# Shaping a minibinder for aegerolysin Aa-Pri1

Aegerolysin Aa-Pri1 is a protein from the mushroom Cyclocybe aegerita. The site considered here spans several strands and nearby loops, and mixes hydrophobic and charged side chains.

Target sequence: AYAQWVIIILHNVGSSPFKIANLGLSWGKLYADGNKDKEVYPSDYNGKTVGPDEKIQINSCGRENASSGTEGSFDIVDPNDGNKTIRHFYWECPWGSKRNTWTPSGSNTKWMVEWSGQNLDSGALGTITVDVLRKGN

Starting minibinder, 85 residues: SHHLSKKSVKSIVELLIIAGLSESLAVKFGKLMLKVVRRHQRGETGGAAERAKARLRRAARALQKRLPNSKEAQAALRMALRSLQ

The predicted pose of the binder on its target:
Amino acid sequence: AYAQWVIIILHNVGSSPFKIANLGLSWGKLYADGNKDKEVYPSDYNGKTVGPDEKIQINSCGRENASSGTEGSFDIVDPNDGNKTIRHFYWECPWGSKRNTWTPSGSNTKWMVEWSGQNLDSGALGTITVDVLRKGN
Amino acid sequence: SHHLSKKSVKSIVELLIIAGLSESLAVKFGKLMLKVVRRHQRGETGGAAERAKARLRRAARALQKRLPNSKEAQAALRMALRSLQ
């Protein structure tokens, strides 16, 4: 079983695309939607554009038969503004009965980013929805 | 949990103005949002907190009707409504 997991749903609620960049893990694996046994890789996400009203789901969990959780990070960037960072996201869902971490950081005055759903106690980090919106102009 | 920050309030006010809402109405809406944000930050859960949420909900719905053609304004107002759970 995979008790340490996170599902990150990036939702473009605006009219301008954003792009995934610099996704990487220090612990655990990425997995295909709905199937923790099917591993996928950062290269399956890095460089992908999320267009208006589109969603993309990034799933991570610990590795089977290992005392490990999942830890990683990624950026969302503005492809129409020199790939400048919109927001950086770091997470950790550690093995054992330890507290989880979800740390969005950075800023970009042209974009609004909101999130919800994270479990910052022990157990799975949960399903986190991230709404991304480019402000006008 | 789901919440708005002071920075998010500023962003929503800016988006409403860009969408054509008068500055005075956008600022008034921002004050309603700040009231809800401040009560949440203080951990308030009583009738005053619920009344502030209800007022914000009504104002957000009204603004959605006033700004039907701005995708960005609609998205910003949905974010405000979502923060009310």

All structures and changes in binding below are computational predictions, unconfirmed by measurement. Each design is made from, and compared with, the best so far, called the baseline. Mutations always refer to the binder.

## 1. H2W

Does H2W reduce predicted affinity? Yes, it does. H2, in the binder's opening loop, rests against target S116 and hydrogen-bonds to it. Tryptophan leaves no reliable binding arrangement, perhaps because its larger ring fits poorly.

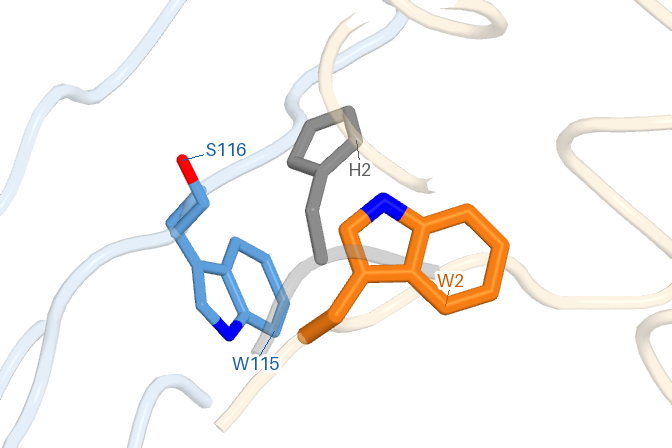
H2W with target W115 and S116; close-ups show the old side chain in gray, the new in orange and target residues in blue. These views use one predicted model apiece and draw its polar contacts as dashes; the text follows the consensus of the predictions, so the two can differ.

## 2. S11D

What does S11D do to complex formation? It is predicted to favour it. This helix 1 position still touches target M112, while its hydrogen bond to target K135 becomes a salt bridge. Pairing opposite charges plausibly helps here. S11D joins the baseline.

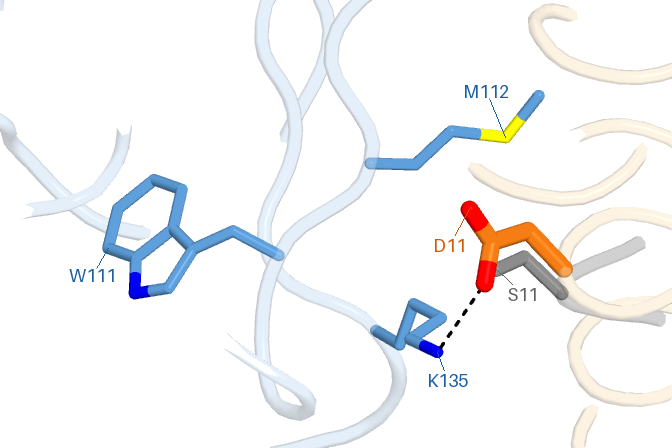
S11D with target W111, M112 and K135.

## 3. I18Q

Does I18Q make a better, worse or equivalent binder? A worse one, by prediction. Isoleucine in helix 1 lies against target G136, which glutamine only grazes, and binder E14 loses its salt bridge to target K135. This loop seems to prefer a hydrophobic neighbour.

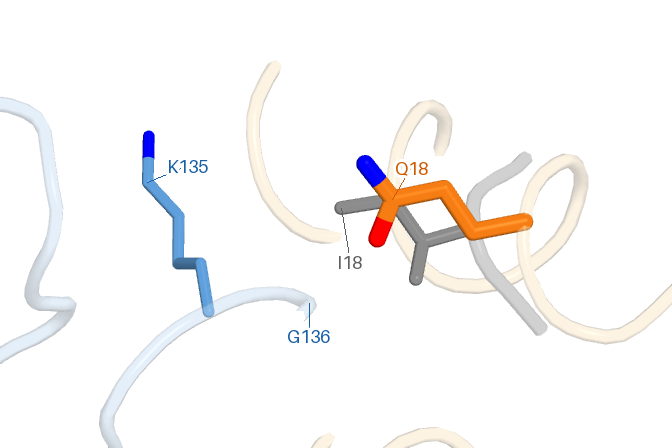
I18Q with target K135 and G136.

## 4. S8E

Is binding increased, decreased or unchanged by S8E? Predicted binding is sharply decreased. S8 in helix 1 hydrogen-bonds to target E114, whereas the mutant has no dependable placement. Glutamate probably brings too much length and a repelling charge.

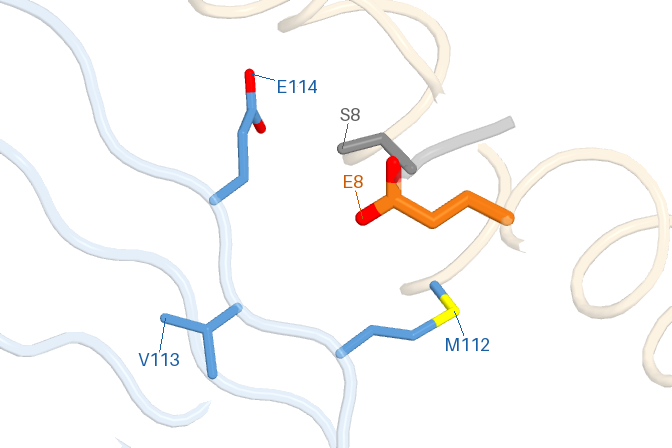
S8E with target M112, V113 and E114.

## 5. E72L

Does E72L lower the expected affinity? Yes, greatly. E72 in helix 4 hydrogen-bonds to target S15 and leans on target L133. With leucine, the complex becomes uncertain, suggesting that hydrophobic contact cannot replace the polar link.

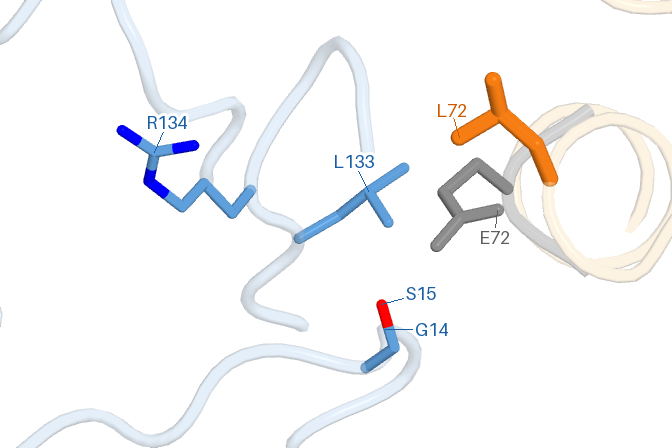
E72L with target G14, S15, L133 and R134.

## 6. H3Y

How does H3Y affect complex formation? It is predicted to have little effect. Tyrosine gives up this loop position's contact with target W115, but binder H2 picks up that residue, which may compensate. The baseline stays.

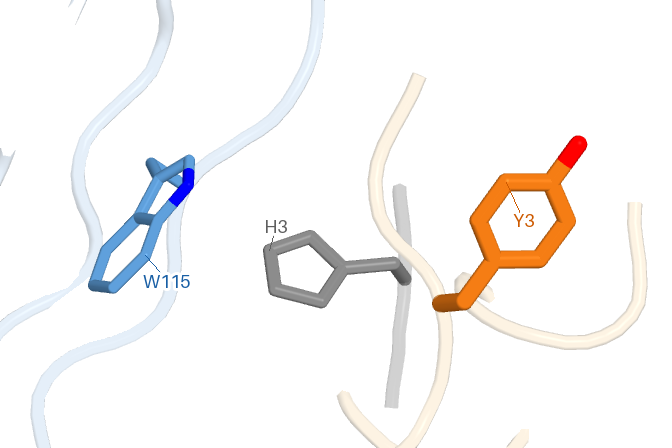
H3Y with target W115.

## 7. L15I

Is the L15I design better, worse or equivalent? It is predicted to be far better. Leucine in helix 1 touches target L133 and K135; isoleucine keeps both and adds target M112. Binder I18 also reaches target K135 and N137. Branching closer to the backbone apparently suits this surface, and L15I is carried forward.

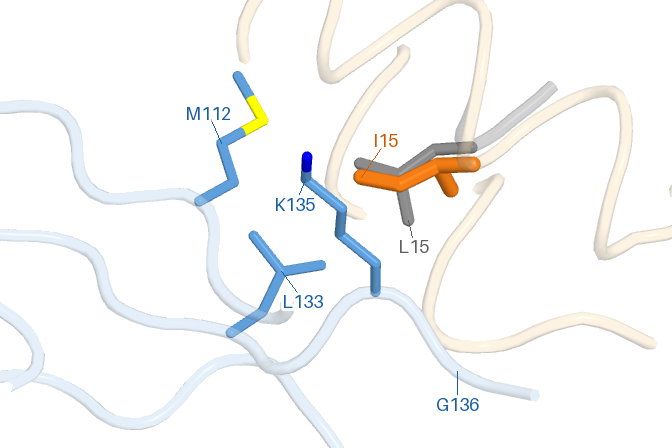
L15I with target M112, L133, K135 and G136.

## 8. I15Q

Does binding rise, fall or hold with I15Q? Computed binding falls steeply. Glutamine keeps target K135 and hydrogen-bonds to the backbone of target G136, but leaves target M112 and L133. The new bond seems a poor trade for hydrophobic packing.

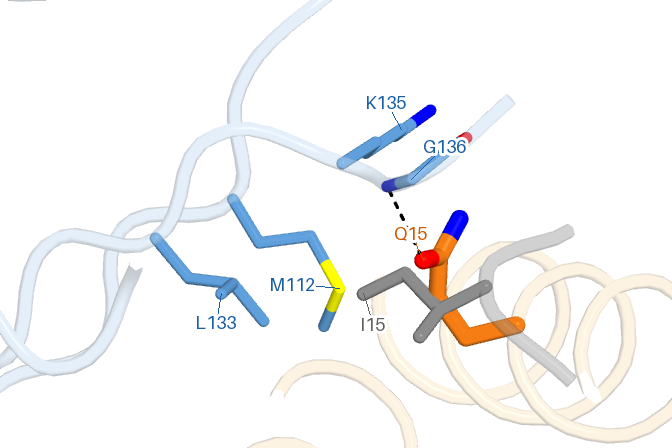
I15Q with target M112, L133, K135 and G136.

## 9. I15H/M79Y

Does I15H/M79Y reduce modelled affinity? Yes, by a wide margin. Binder I15 and M79 meet target M112 from helices 1 and 4. With rings at both positions, no convincing complex emerges. They may fit badly, but their effects cannot be separated.

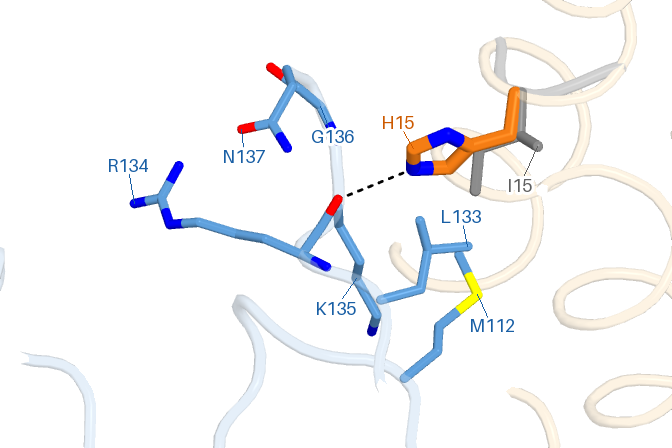
I15H, with the old binder laid onto the new pose, beside target M112, L133, R134, K135, G136 and N137.

## 10. I15D/K71M

What happens to complex formation with I15D/K71M? It is predicted to be strongly disfavoured, with no reliable docking. Aspartate puts a charge at a hydrophobic contact, while methionine in helix 4 cannot make K71's salt bridge to target D53. Either or both could be responsible.

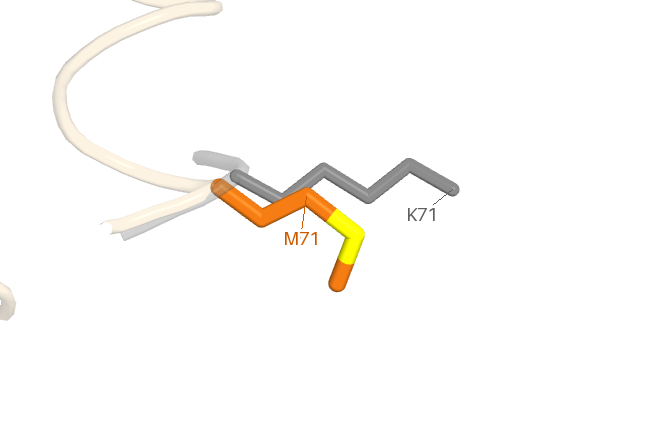
K71M, with the old binder laid onto the new pose and no target residue close enough to draw.

## 11. E14D/L56V

Does E14D/L56V give a better, worse or equivalent binder? The prediction is a better one. In helix 1, the shorter aspartate keeps the salt bridge to target K135 and now packs against it too. Position 56, in helix 3, has no consistent target contact before or after. Neither mutation can take sole credit, and both enter the baseline.

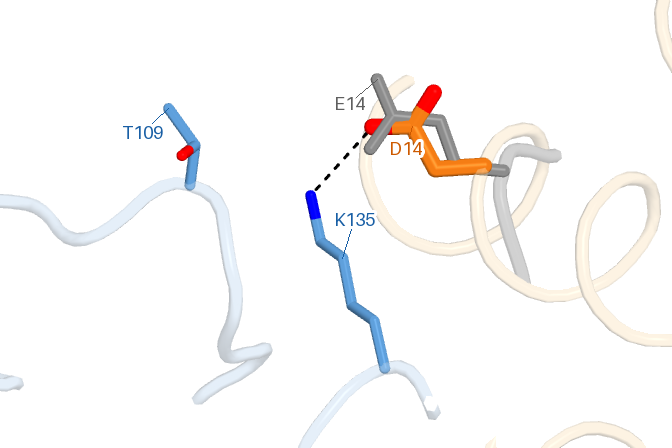
E14D with target T109 and K135.

## 12. D11S

Is binding increased, decreased or unchanged by D11S? Predicted binding is about unchanged. Serine still touches target M112 but loses the salt bridge to target K135. That bridge may matter less now that binder D14 and I15 are present. The baseline keeps D11.

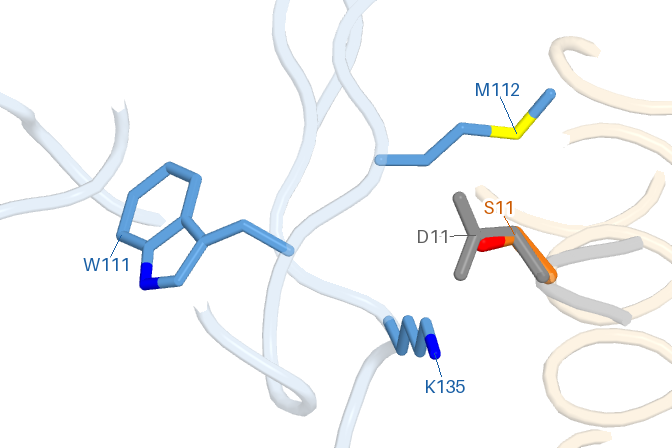
D11S with target W111, M112 and K135.

## 13. I18S

Does I18S cost any predicted affinity? Yes, a great deal. Isoleucine covers target K135, G136 and N137, while serine holds none of them. Binder D14 also loses target K135. As with glutamine, removing this hydrophobic contact appears to unsettle the neighbouring salt bridge.

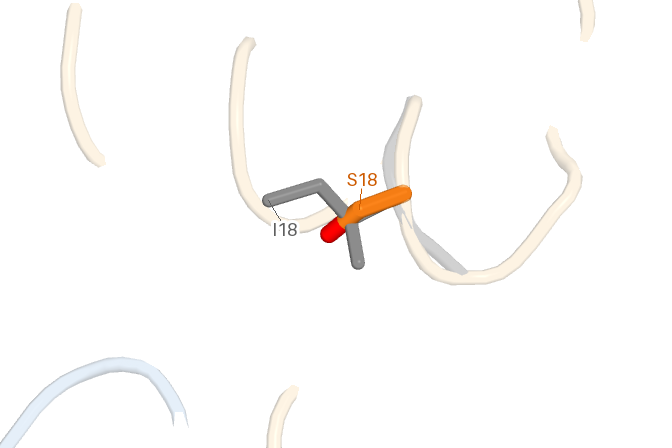
I18S, with the old binder laid onto the new pose and no target residue near enough to show.

## 14. R82N

How does complex formation respond to R82N? It is predicted to be essentially unaffected. Arginine in helix 4 forms a salt bridge with target D131, while asparagine makes no lasting contact. The bridge looks dispensable, though the baseline retains R82.

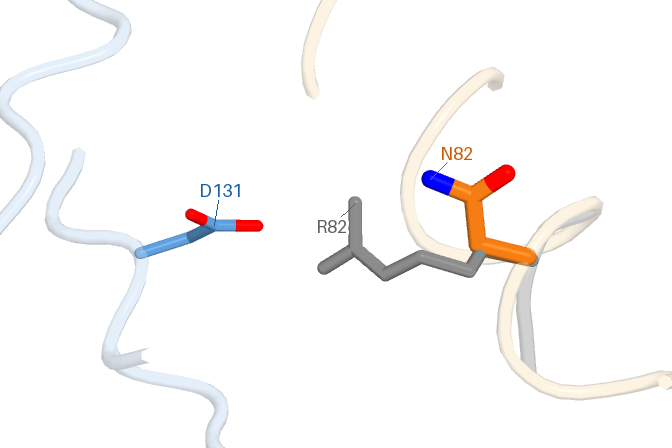
R82N with target D131.

## 15. M79K

Is the M79K design better, worse or equivalent? It is modelled as far worse. Methionine nestles against target M112, E114 and D131, whereas lysine leaves the binder's placement unresolved. Despite the nearby acids, this spot seems to need nonpolar packing.

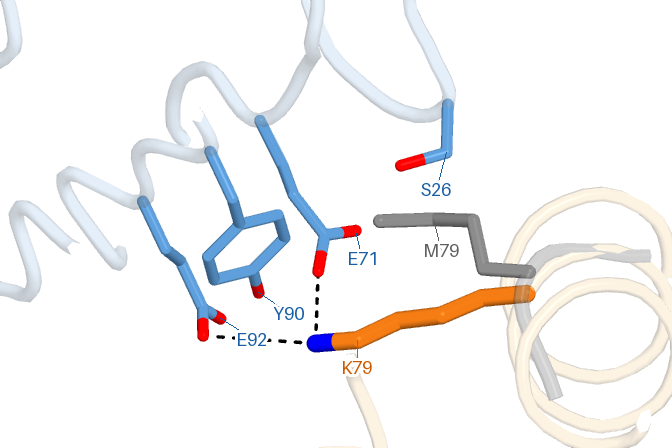
M79K, with the old binder laid onto the new pose, beside target S26, E71, Y90 and E92.

## 16. K71A

Does binding rise, fall or hold with K71A? It is expected to fall sharply. Lysine touches target G14, hydrogen-bonds to its backbone and pairs with target D53. Alanine loses all of this and the binder shifts, suggesting that K71 is an anchor.

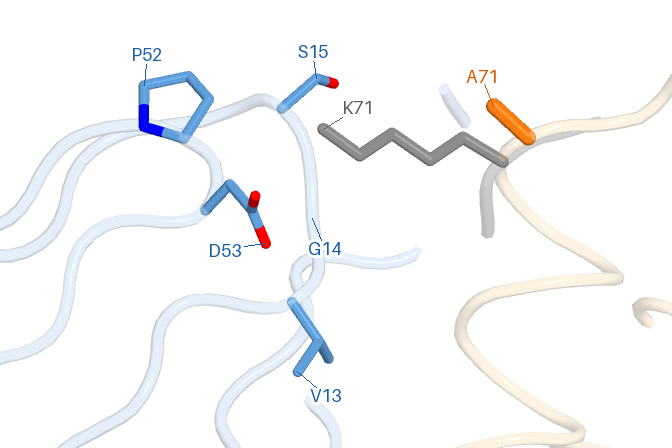
K71A with target V13, G14, S15, P52 and D53.

## 17. S1H

Does S1H reduce computed affinity? No, it leaves it about as is. The binder's tip brushes target Q118 before and target G117 after, probably too lightly to matter. The mutation is not kept.

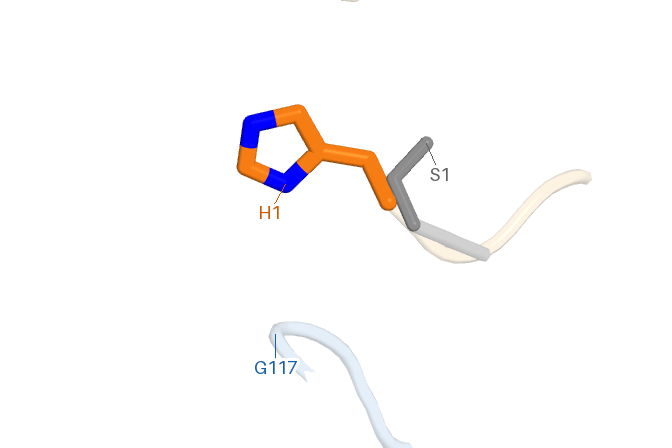
S1H with target G117.

## 18. K6E

What does K6E do to complex formation? It is predicted to favour it slightly. Neither side chain at this helix 1 position steadily touches the target. Elsewhere, binder L4 gains contact with target E114 and binder E72 with the backbone of target S15, while binder A75 loses target L133. These shifts do not clearly explain the gain. K6E joins the baseline.

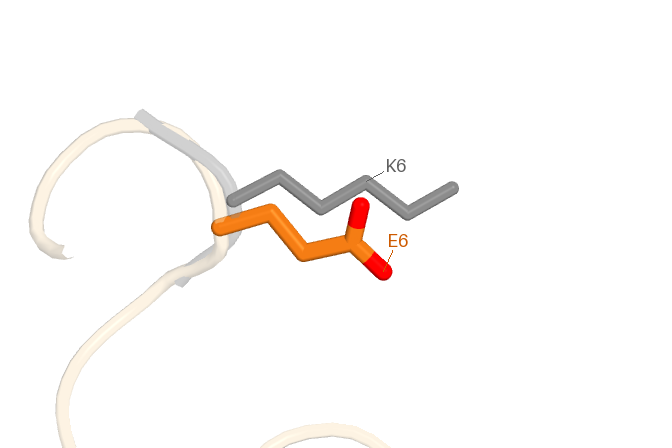
K6E, with no target residue close enough to draw.

## The overall best design

The best design carries K6E/S11D/E14D/L15I/L56V. It is predicted to bind far better than the start, with a confidently modelled interface.

Its sequence: SHHLSEKSVKDIVDILIIAGLSESLAVKFGKLMLKVVRRHQRGETGGAAERAKARVRRAARALQKRLPNSKEAQAALRMALRSLQ

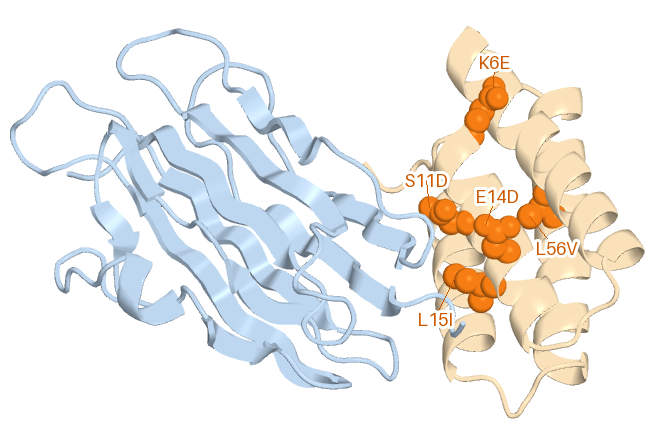
The whole final complex, with the target pale blue, the binder pale orange and side chains that differ from the start as orange spheres.

## What Aa-Pri1 wants from a binder

The predictions favour hydrophobic packing from helices 1 and 4. Binder position 15 does best with isoleucine against target M112, L133 and K135, position 79 with methionine beside target M112, and position 18 with isoleucine along the target's terminal loop.

Around that centre, they favour matched polar partners: a small hydrogen-bonding serine at binder position 8 for target E114, lysine at 71 for target D53 and G14, and glutamate at 72 for target S15. Aspartates at binder positions 11 and 14 pair with target K135, although serine serves about as well at 11 in the later baseline. Binder positions 1, 3 and 82 tolerate the substitutions tried.

The predictions argue against polar or charged replacements at binder positions 15, 18 and 79, tryptophan at 2, glutamate at 8, and nonpolar replacements at 71 or 72.